# Designing a minibinder for carbamoyl-phosphate synthase

The target was carbamoyl-phosphate synthase (glutamine-hydrolyzing) from Coriobacteriia.

Target sequence: MPVFGICLGHQMISLACGAQMEKLKFGHRGGNQPVMNLVSRRVEITAQNHGFGLLFPSLGKLVPELSGGETEHAADGDLRVWVRRGIAPVVTNERFGRIRLTHVNLNDGTAEGIQLLDAPCFSVQYHPEASPGPTDAHYLFTAFTRLMDGEESYLDIDTAKDRLAGWNFAETAATETEEN

Starting binder sequence: PRKVRILGKKFKRGGEKMTKEEKKELIELGKEVGEILEDIGPDFPEKLEELLDDDEDFDDAPIYVAED

Backbone model:
Amino acid sequence: MPVFGICLGHQMISLACGAQMEKLKFGHRGGNQPVMNLVSRRVEITAQNHGFGLLFPSLGKLVPELSGGETEHAADGDLRVWVRRGIAPVVTNERFGRIRLTHVNLNDGTAEGIQLLDAPCFSVQYHPEASPGPTDAHYLFTAFTRLMDGEESYLDIDTAKDRLAGWNFAETAATETEEN
Amino acid sequence: PRKVRILGKKFKRGGEKMTKEEKKELIELGKEVGEILEDIGPDFPEKLEELLDDDEDFDDAPIYVAED
């Protein structure tokens, strides 16, 4: 049964997967929160209102073959490492199989969206329907329609493979933009 | 034709504190989500209640579910 959760609905889905939720140092509030979609490599300006976020590493261990060869979560918990690598990483979850991180907040490197790869379920923390001004965030409702139709690539979930094919462009841009 | 249910839509919004009734409804919604997903992580009701107790960030909980 296809499922799409938004905001608190995303948090419920995450908790159902056994996740830990973490209190954000600074809550995300306002219509100007930049979020990277790791699947499409697009930045979205989002509307958010929440004080807790998903601790993505709590969902499970990385699947190296689908996570650019990485075996360990970032020690500081900053998910912008995946933005710099151009990768939507995948973990093995005890209850629901493979789970992909699909969205990251560019301000603080927190999780903003996930996709279950072995169940017809995805979610985002932000409000795609409530963004001020014109937004392309409506694609998530199109993605849900595709999921209902039984499409496997409803969010272009082969991004780990497709990212490898486009590795040099995204990796070069991320390296030049994100100095560490 | 496939129908879409919206669970958890239309909870009251804004900076108001969550009522005990709203919290109970959200906990039941979370259990329903877990049943739809065919499993629930350990301590899910307790973890959800803890999340809801910091309720200054109360917000909509839209969950779209396809039927059939």

Nothing here was measured experimentally; the structures and binding effects were all computational predictions.

## Step 1: G41S, F44N and L52V

We begin in the binder's second helix, where Phe44 rested against target Met12, Leu15 and Ala16, and Leu52 against target Leu8. In the preceding loop, Gly41 grazed target Ala16 and Arg95. With all three replaced, predicted affinity was lower, and the starting sequence remained the working design. The variant could not be placed reliably on the target, so lost hydrophobic contact was only a plausible explanation.

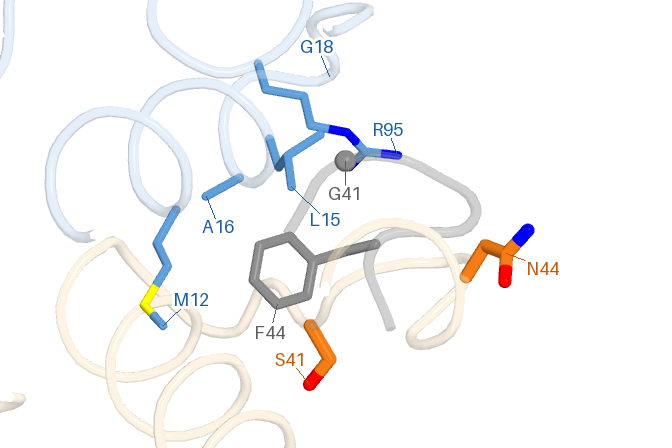
F44N and G41S, overlaid on the earlier pose near target Met12, Leu15, Ala16 and Arg95, with old side chains gray, new ones orange and target residues blue. Each close-up shows one of several predicted models, with close polar atoms joined by dashes; only those that persist from model to model count as bonds in the text.

## Step 2: L29D and D59N

Leu29, in the binder's first helix, leaned on target Met12, while loop residue Asp59 brushed target Asn49 and His127. Computed binding was about the same, and neither replacement was kept. Asp29 only skimmed Met12, and Asn59 stayed faintly in touch with Asn49, suggesting that neither original contact was essential.

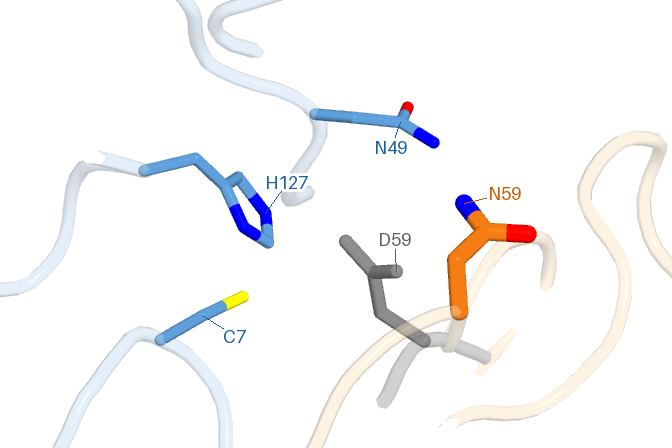
D59N beside target Cys7, Asn49 and His127.

## Step 3: L51A and D59K

Binder Asp59 changed again, now with Leu51, which reached from the second helix to target Gln11, Met21 and Phe52. The pair was predicted to be harmful and was dropped. Neither new residue held a lasting contact. Alanine was probably too short to fill the leucine's place, although the charge reversal could also have mattered.

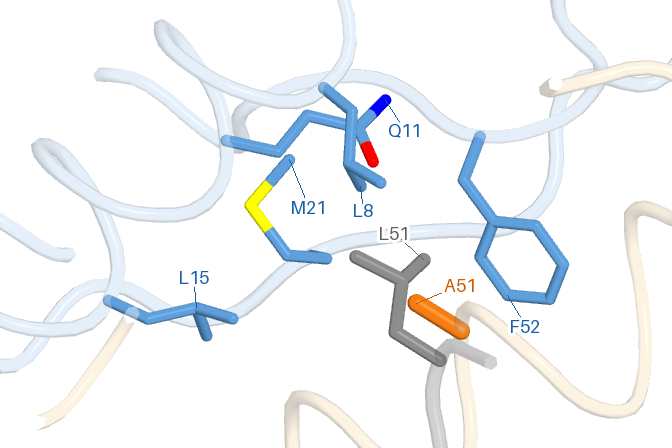
L51A among target Gln11, Leu15, Met21 and Phe52.

## Step 4: G14R and P62Y

Binder Gly14 lay in a loop with no regular partner. Pro62, on the second strand, touched target Ile6 and shared a backbone hydrogen bond with it. Computed binding went up, and both replacements entered the working design.

Tyr62 kept the backbone bond, and Arg14 grazed target Asn49. Nearby, binder Asp60 gained a hydrogen bond to target His127, and binder Ile63 reached target Ile13. Removing proline may have let the strand settle, though the two replacements were never separated.

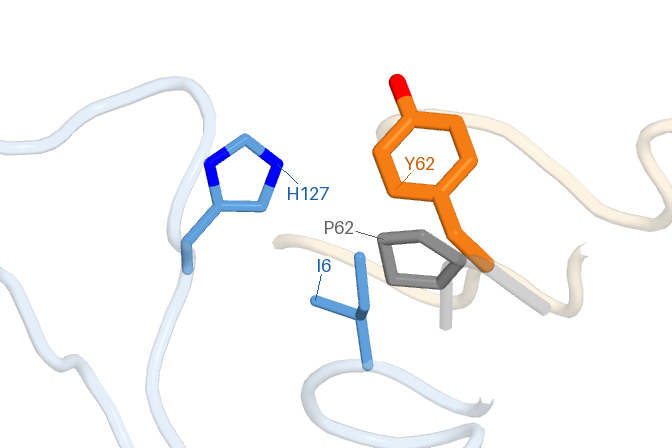
P62Y near target Ile6 and His127, with the old binder overlaid on the new pose.

## Step 5: R2V, I36V and L52F

Near the binder's N-terminus, Arg2 lay against target Met148. In the helices, Ile36 skimmed target Met1 and Val3, and Leu52 met target Leu8. This variant was predicted to bind far worse and was discarded.

Val2 lost Met148, although Val36 sat more firmly on its partners and Phe52 retained Leu8. Binder Asp54 and Asp55 lost contacts with target Phe52 and Gly51, respectively. The shorter residue at 2, or a bulky ring disturbing the helix end, might have been responsible.

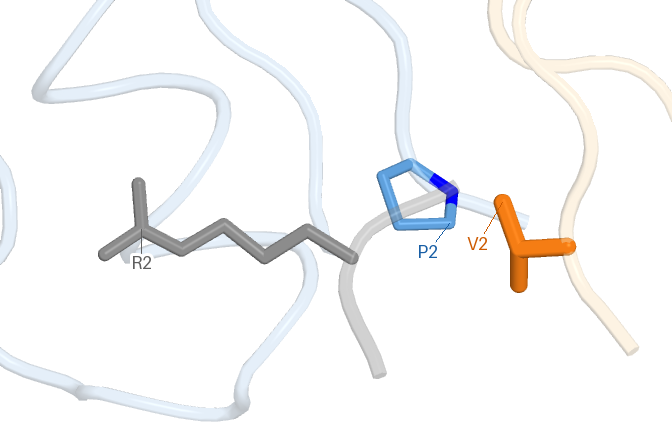
R2V near target Pro2, with the old binder overlaid on the new pose.

## Step 6: G30P, E32L and L37M

All three sat in the binder's first helix. Gly30 brushed target Met12, Glu32 had no stable partner, and Leu37 nestled against target Phe96 and Cys121. Predicted affinity was far lower, so the working design stood. No dependable bound structure emerged. Proline, which interrupts a helix's hydrogen bonds, was the natural suspect, but was not tested alone.

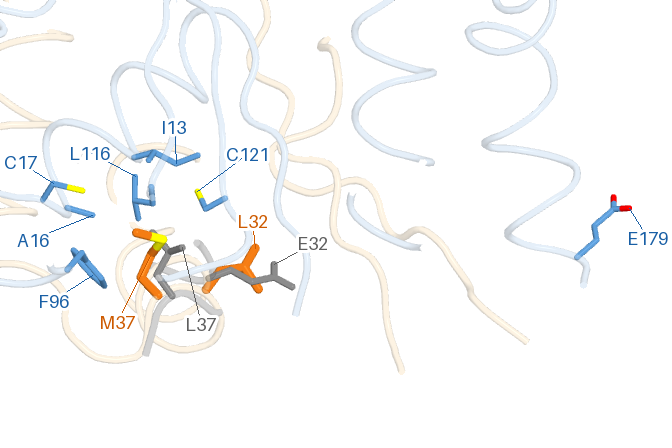
L37M and E32L with target Ile13, Phe96, Cys121 and Glu179.

## Step 7: F44R and I63V

Recall that binder Phe44 covered target Met12, Leu15 and Ala16. On the second strand, Ile63 touched target Gly9 and Ile13. Replacing both was computed to be unfavorable, and the variant was set aside.

Arg44 lost Met12 and came close to target Arg95, while Val63 lost Ile13. Poorer hydrophobic cover and repulsion between the arginines probably outweighed a new salt bridge from binder Asp43 to Arg95.

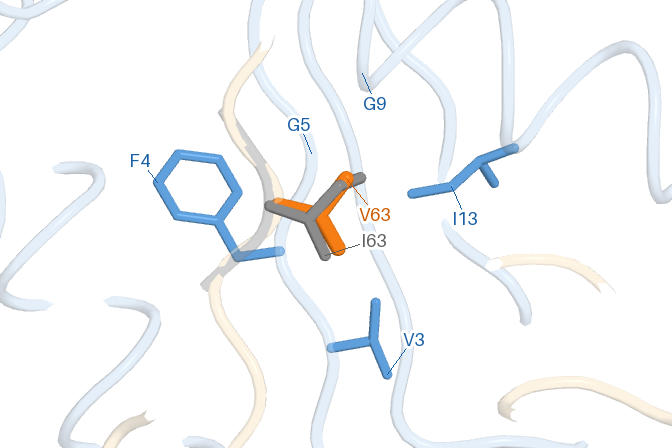
I63V beside target Val3, Gly9 and Ile13.

## Step 8: G41P and I63V

The same valine returned, paired with a replacement of binder Gly41, which only just reached target Ala16 and Arg95. Predicted affinity was higher, and both were carried forward.

Pro41 pressed against Ala16 and Arg95, whereas Val63 made only faint contacts. Proline plausibly added surface and stiffened the loop. The contrast with step 7 suggested that the valine's companion decided each outcome.

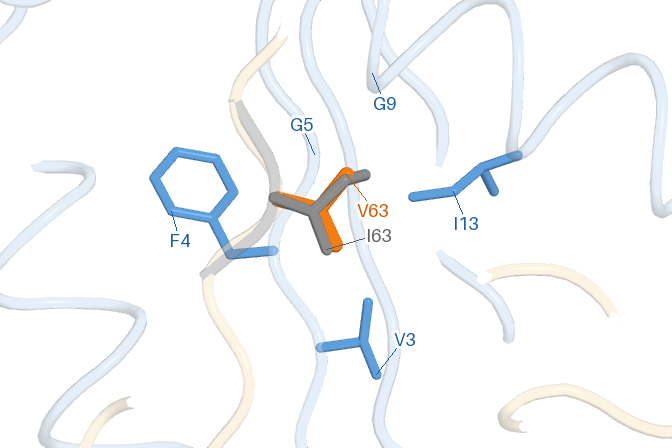
I63V with target Val3, Phe4, Gly5, Gly9 and Ile13.

## Step 9: D57Q and V63I

Binder loop residue Asp57 formed a salt bridge with target Arg29, and Val63 lightly touched target Val3, Phe4, Gly5 and Gly9. The replacements were predicted to be harmless but brought no clear gain, and were not adopted.

Gln57 traded the salt bridge for hydrogen bonds to target Gln11 and the backbone of target Gly51 and Phe52. Ile63 recovered target Ile13, and binder Asp54 found target Lys23. Gains and losses apparently balanced.

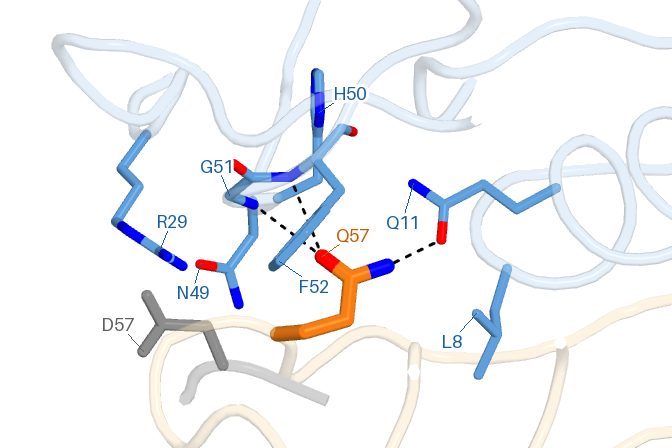
D57Q among target Gln11, Arg29, Gly51 and Phe52.

## Step 10: D39N and I40A

Between the binder's helices, Asp39 now only grazed target Arg95 and Phe96. Ile40 touched target Ala16 and hydrogen-bonded through its backbone to Arg95. The variant was predicted to bind better and became the working design.

Asn39 hydrogen-bonded with Arg95 and lay against Phe96, while Ala40 kept Ala16. A neutral amide beside a smaller neighbor may have seated the loop more closely.

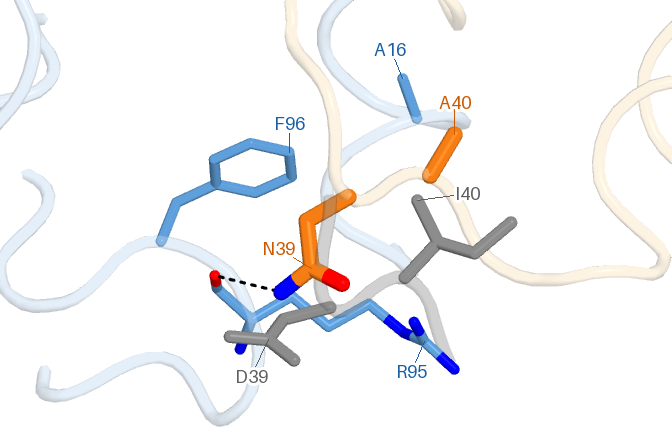
D39N and I40A beside target Ala16, Arg95 and Phe96.

## Step 11: V33L, D54I and V65S

In the binder's helices, Val33 brushed target Met12 and Ile13, and Asp54 met target Phe52. Strand residue Val65 rested on target Met1. Computed binding went down, and none was retained.

Leu33 made firmer contact, and Ile54 and Ser65 kept their partners. However, binder Leu37 lost target Ile13, and binder Asp55 lost its hydrogen bond to target Gly51. Those indirect losses, or a polar serine against methionine, could have explained the decline.

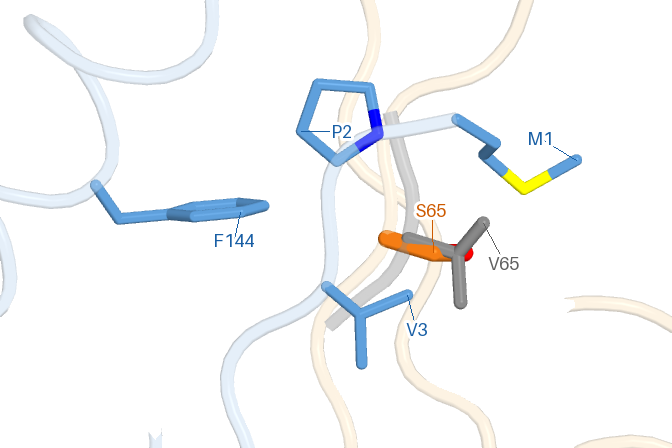
V65S near target Met1, Pro2, Val3 and Phe144.

## Step 12: R2F, I27L and D54N

By now binder Arg2 had no persistent target contact, nor did Ile27 in the first helix. Asp54 still touched target Phe52. This combination was computed to be favorable, and all three joined the working design.

Phe2 settled against target Pro2 and Met148, and binder Val4 gained target Trp167. Leu27 remained out of contact, and Asn54 kept its partner. An aromatic ring on a nonpolar patch was the likeliest explanation, though its effect was not isolated.

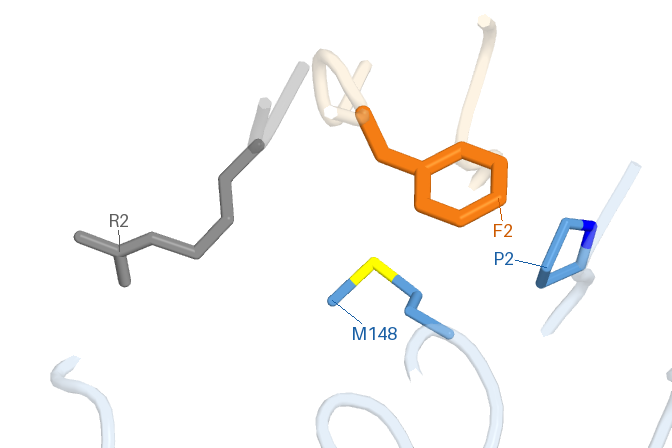
R2F beside target Pro2 and Met148.

## Step 13: K47M and A61L

Lys47, in the binder's second helix, skimmed target Leu15, while strand residue Ala61 sat against target Leu8. Predicted affinity was lower, leaving the working design unchanged.

Both new residues touched more: Met47 met target Leu15 and Gly18, and Leu61 added target Met12. Yet binder Leu26 and Leu29 lost Met12, and binder Val4 lost target Trp167. The larger side chain at 61 may have crowded out existing contacts.

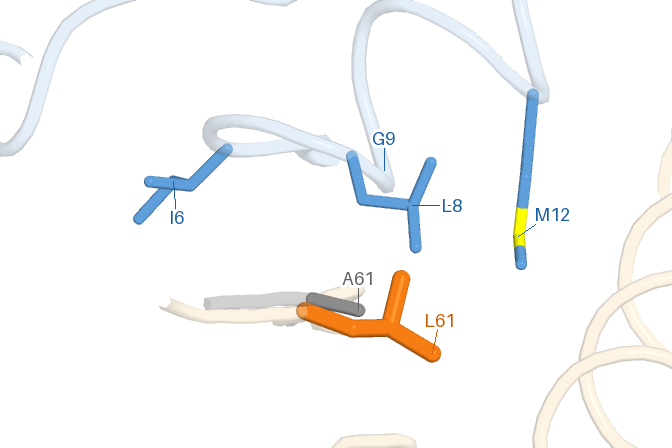
A61L among target Ile6, Leu8, Gly9 and Met12.

## Step 14: D59E and V65A

Binder Asp59 had come to lie against target Cys7, Asn49 and His127, hydrogen-bonding to the histidine. Val65 still met target Met1. The variant was predicted to bind worse and was dropped.

Glu59 lost the hydrogen bond and kept only glancing contacts, while Ala65 still reached Met1. Glutamate may have been too long for this polar site, and alanine may have covered less of the methionine.

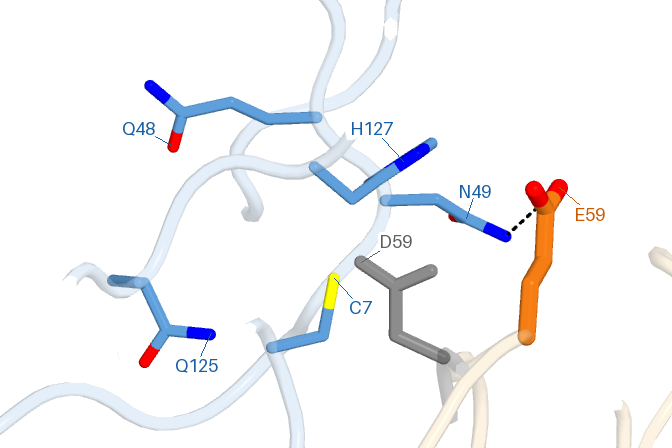
D59E near target Cys7, Asn49 and His127.

## Step 15: L48I and L52N

Back in the binder's second helix, Leu48 covered target Met12 and Leu15, and Leu52 covered target Leu8. Computed binding went down sharply, and neither replacement survived.

Ile48 kept both partners, but Asn52 let go of Leu8. Farther away, binder Val4 and Ile6 lost target Trp167 and Ala173. Putting a polar amide at a hydrophobic contact was probably the main cost.

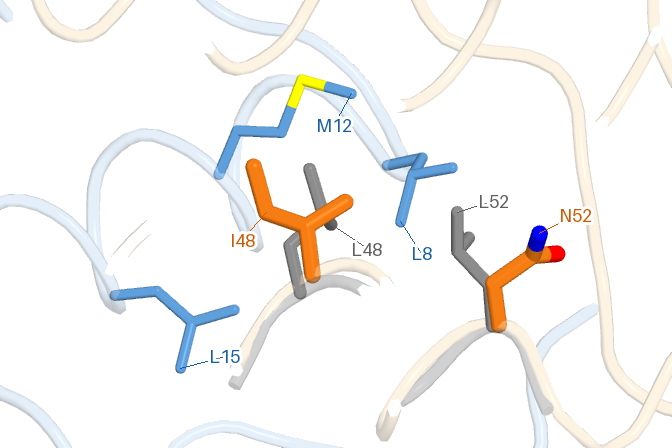
L48I and L52N beside target Leu8, Met12 and Leu15.

## Step 16: L48I and V65A

Two earlier replacements now came together, at binder Leu48 over target Met12 and Leu15, and binder Val65 over target Met1. They were predicted to be harmful and were not kept.

Ile48 lost Leu15 this time, and Ala65 retained Met1. Either could have loosened the fit. The decline was smaller than in step 15, supporting the suspicion that L52N had been especially costly.

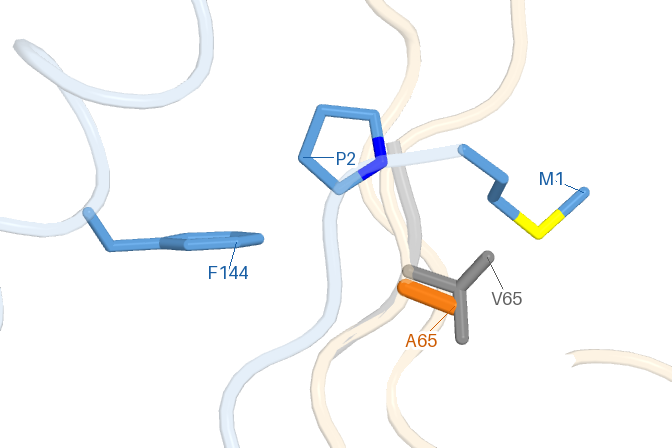
V65A near target Met1, Pro2 and Phe144.

## Step 17: Y64H and E67G

On the binder's second strand, Tyr64 lay among target Phe4, Ile6, Phe141, Phe144 and Phe169, and Glu67 touched target Met1. Predicted affinity was lower, so both original residues stayed.

His64 preserved the backbone bond to Phe4 but lost Ile6, Phe141 and Phe169, and Gly67 no longer held Met1. A smaller, more polar ring probably filled this aromatic pocket less well.

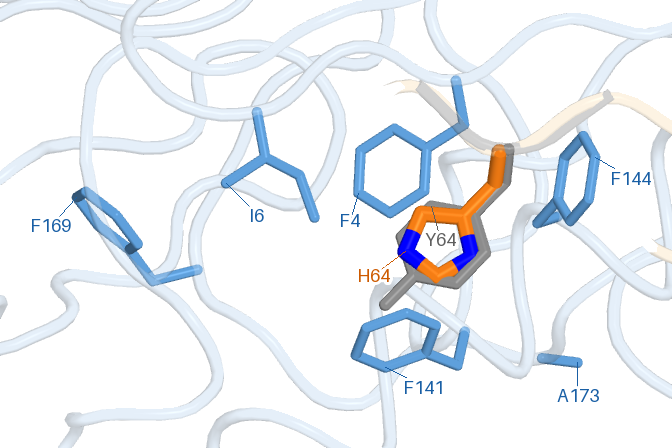
Y64H among target Phe4, Ile6, Phe141, Phe144 and Phe169.

## Step 18: N39E and L48Y

Binder Asn39 hydrogen-bonded with target Arg95 and touched target Phe96, while Leu48 lay over target Met12 and Leu15. The pair was computed to be unfavorable and was set aside.

Glu39 lost the bond to Arg95's backbone. Tyr48 added target Leu8, but binder Leu26 lost Met12. A missing hydrogen-bond donor or crowding by the ring could have contributed. Binder Val4 also lost target Trp167, as in every variant after step 12, so that loss said little about these particular replacements.

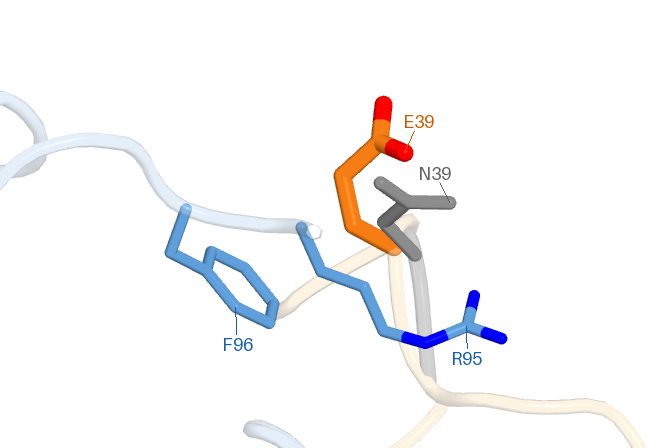
N39E beside target Arg95 and Phe96.

## The final design and what the predictions favored

The best design overall came from step 12 and was predicted to bind far better than the start, with a confidently modelled interface. It carried R2F, G14R, I27L, D39N, I40A, G41P, D54N, P62Y and I63V.

Final binder sequence: PFKVRILGKKFKRRGEKMTKEEKKELLELGKEVGEILENAPPDFPEKLEELLDNDEDFDDAYVYVAED

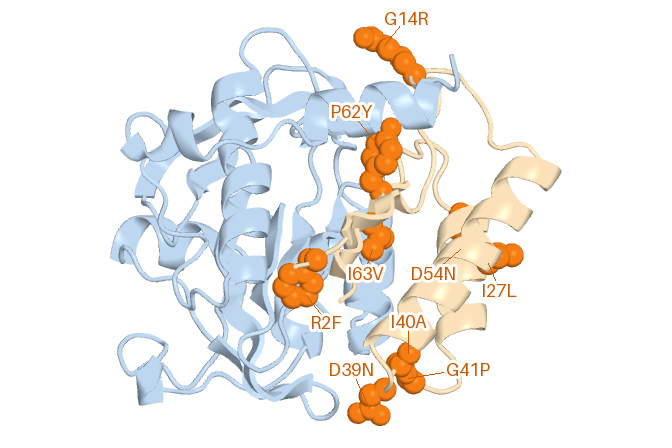
The final complex, with the target pale blue, the binder pale orange and side chains that differ from the start as orange spheres.

So what did this target want? First, the predictions favored a binder strand whose positions 62, 64 and 66 paired with the backbone of target Ile6, Phe4 and Pro2. The preferred designs had tyrosine rather than proline at 62, a large aromatic at 64 and valine at 65. Binder Phe2 and Val4 extended the hydrophobic cover around target Met148.

Second, they favored hydrophobic helix faces over target Leu8, Met12, Leu15 and their neighbors, notably binder Phe44 and leucines at 48, 51 and 52, with a small Ala61 leaving room.

Third, they favored closely fitted loops: binder Asn39, Ala40 and Pro41 against target Ala16, Arg95 and Phe96, and short polar residues at 59 and 60 by target His127.

Because replacements always came in groups, these individual preferences remained inferences. With that caution, the predictions argued against proline inside the first helix, polar or charged residues at 44 and 52, smaller side chains at 51, 64 and 65, and extra bulk at 48 or 61, where new contacts came at the expense of existing ones.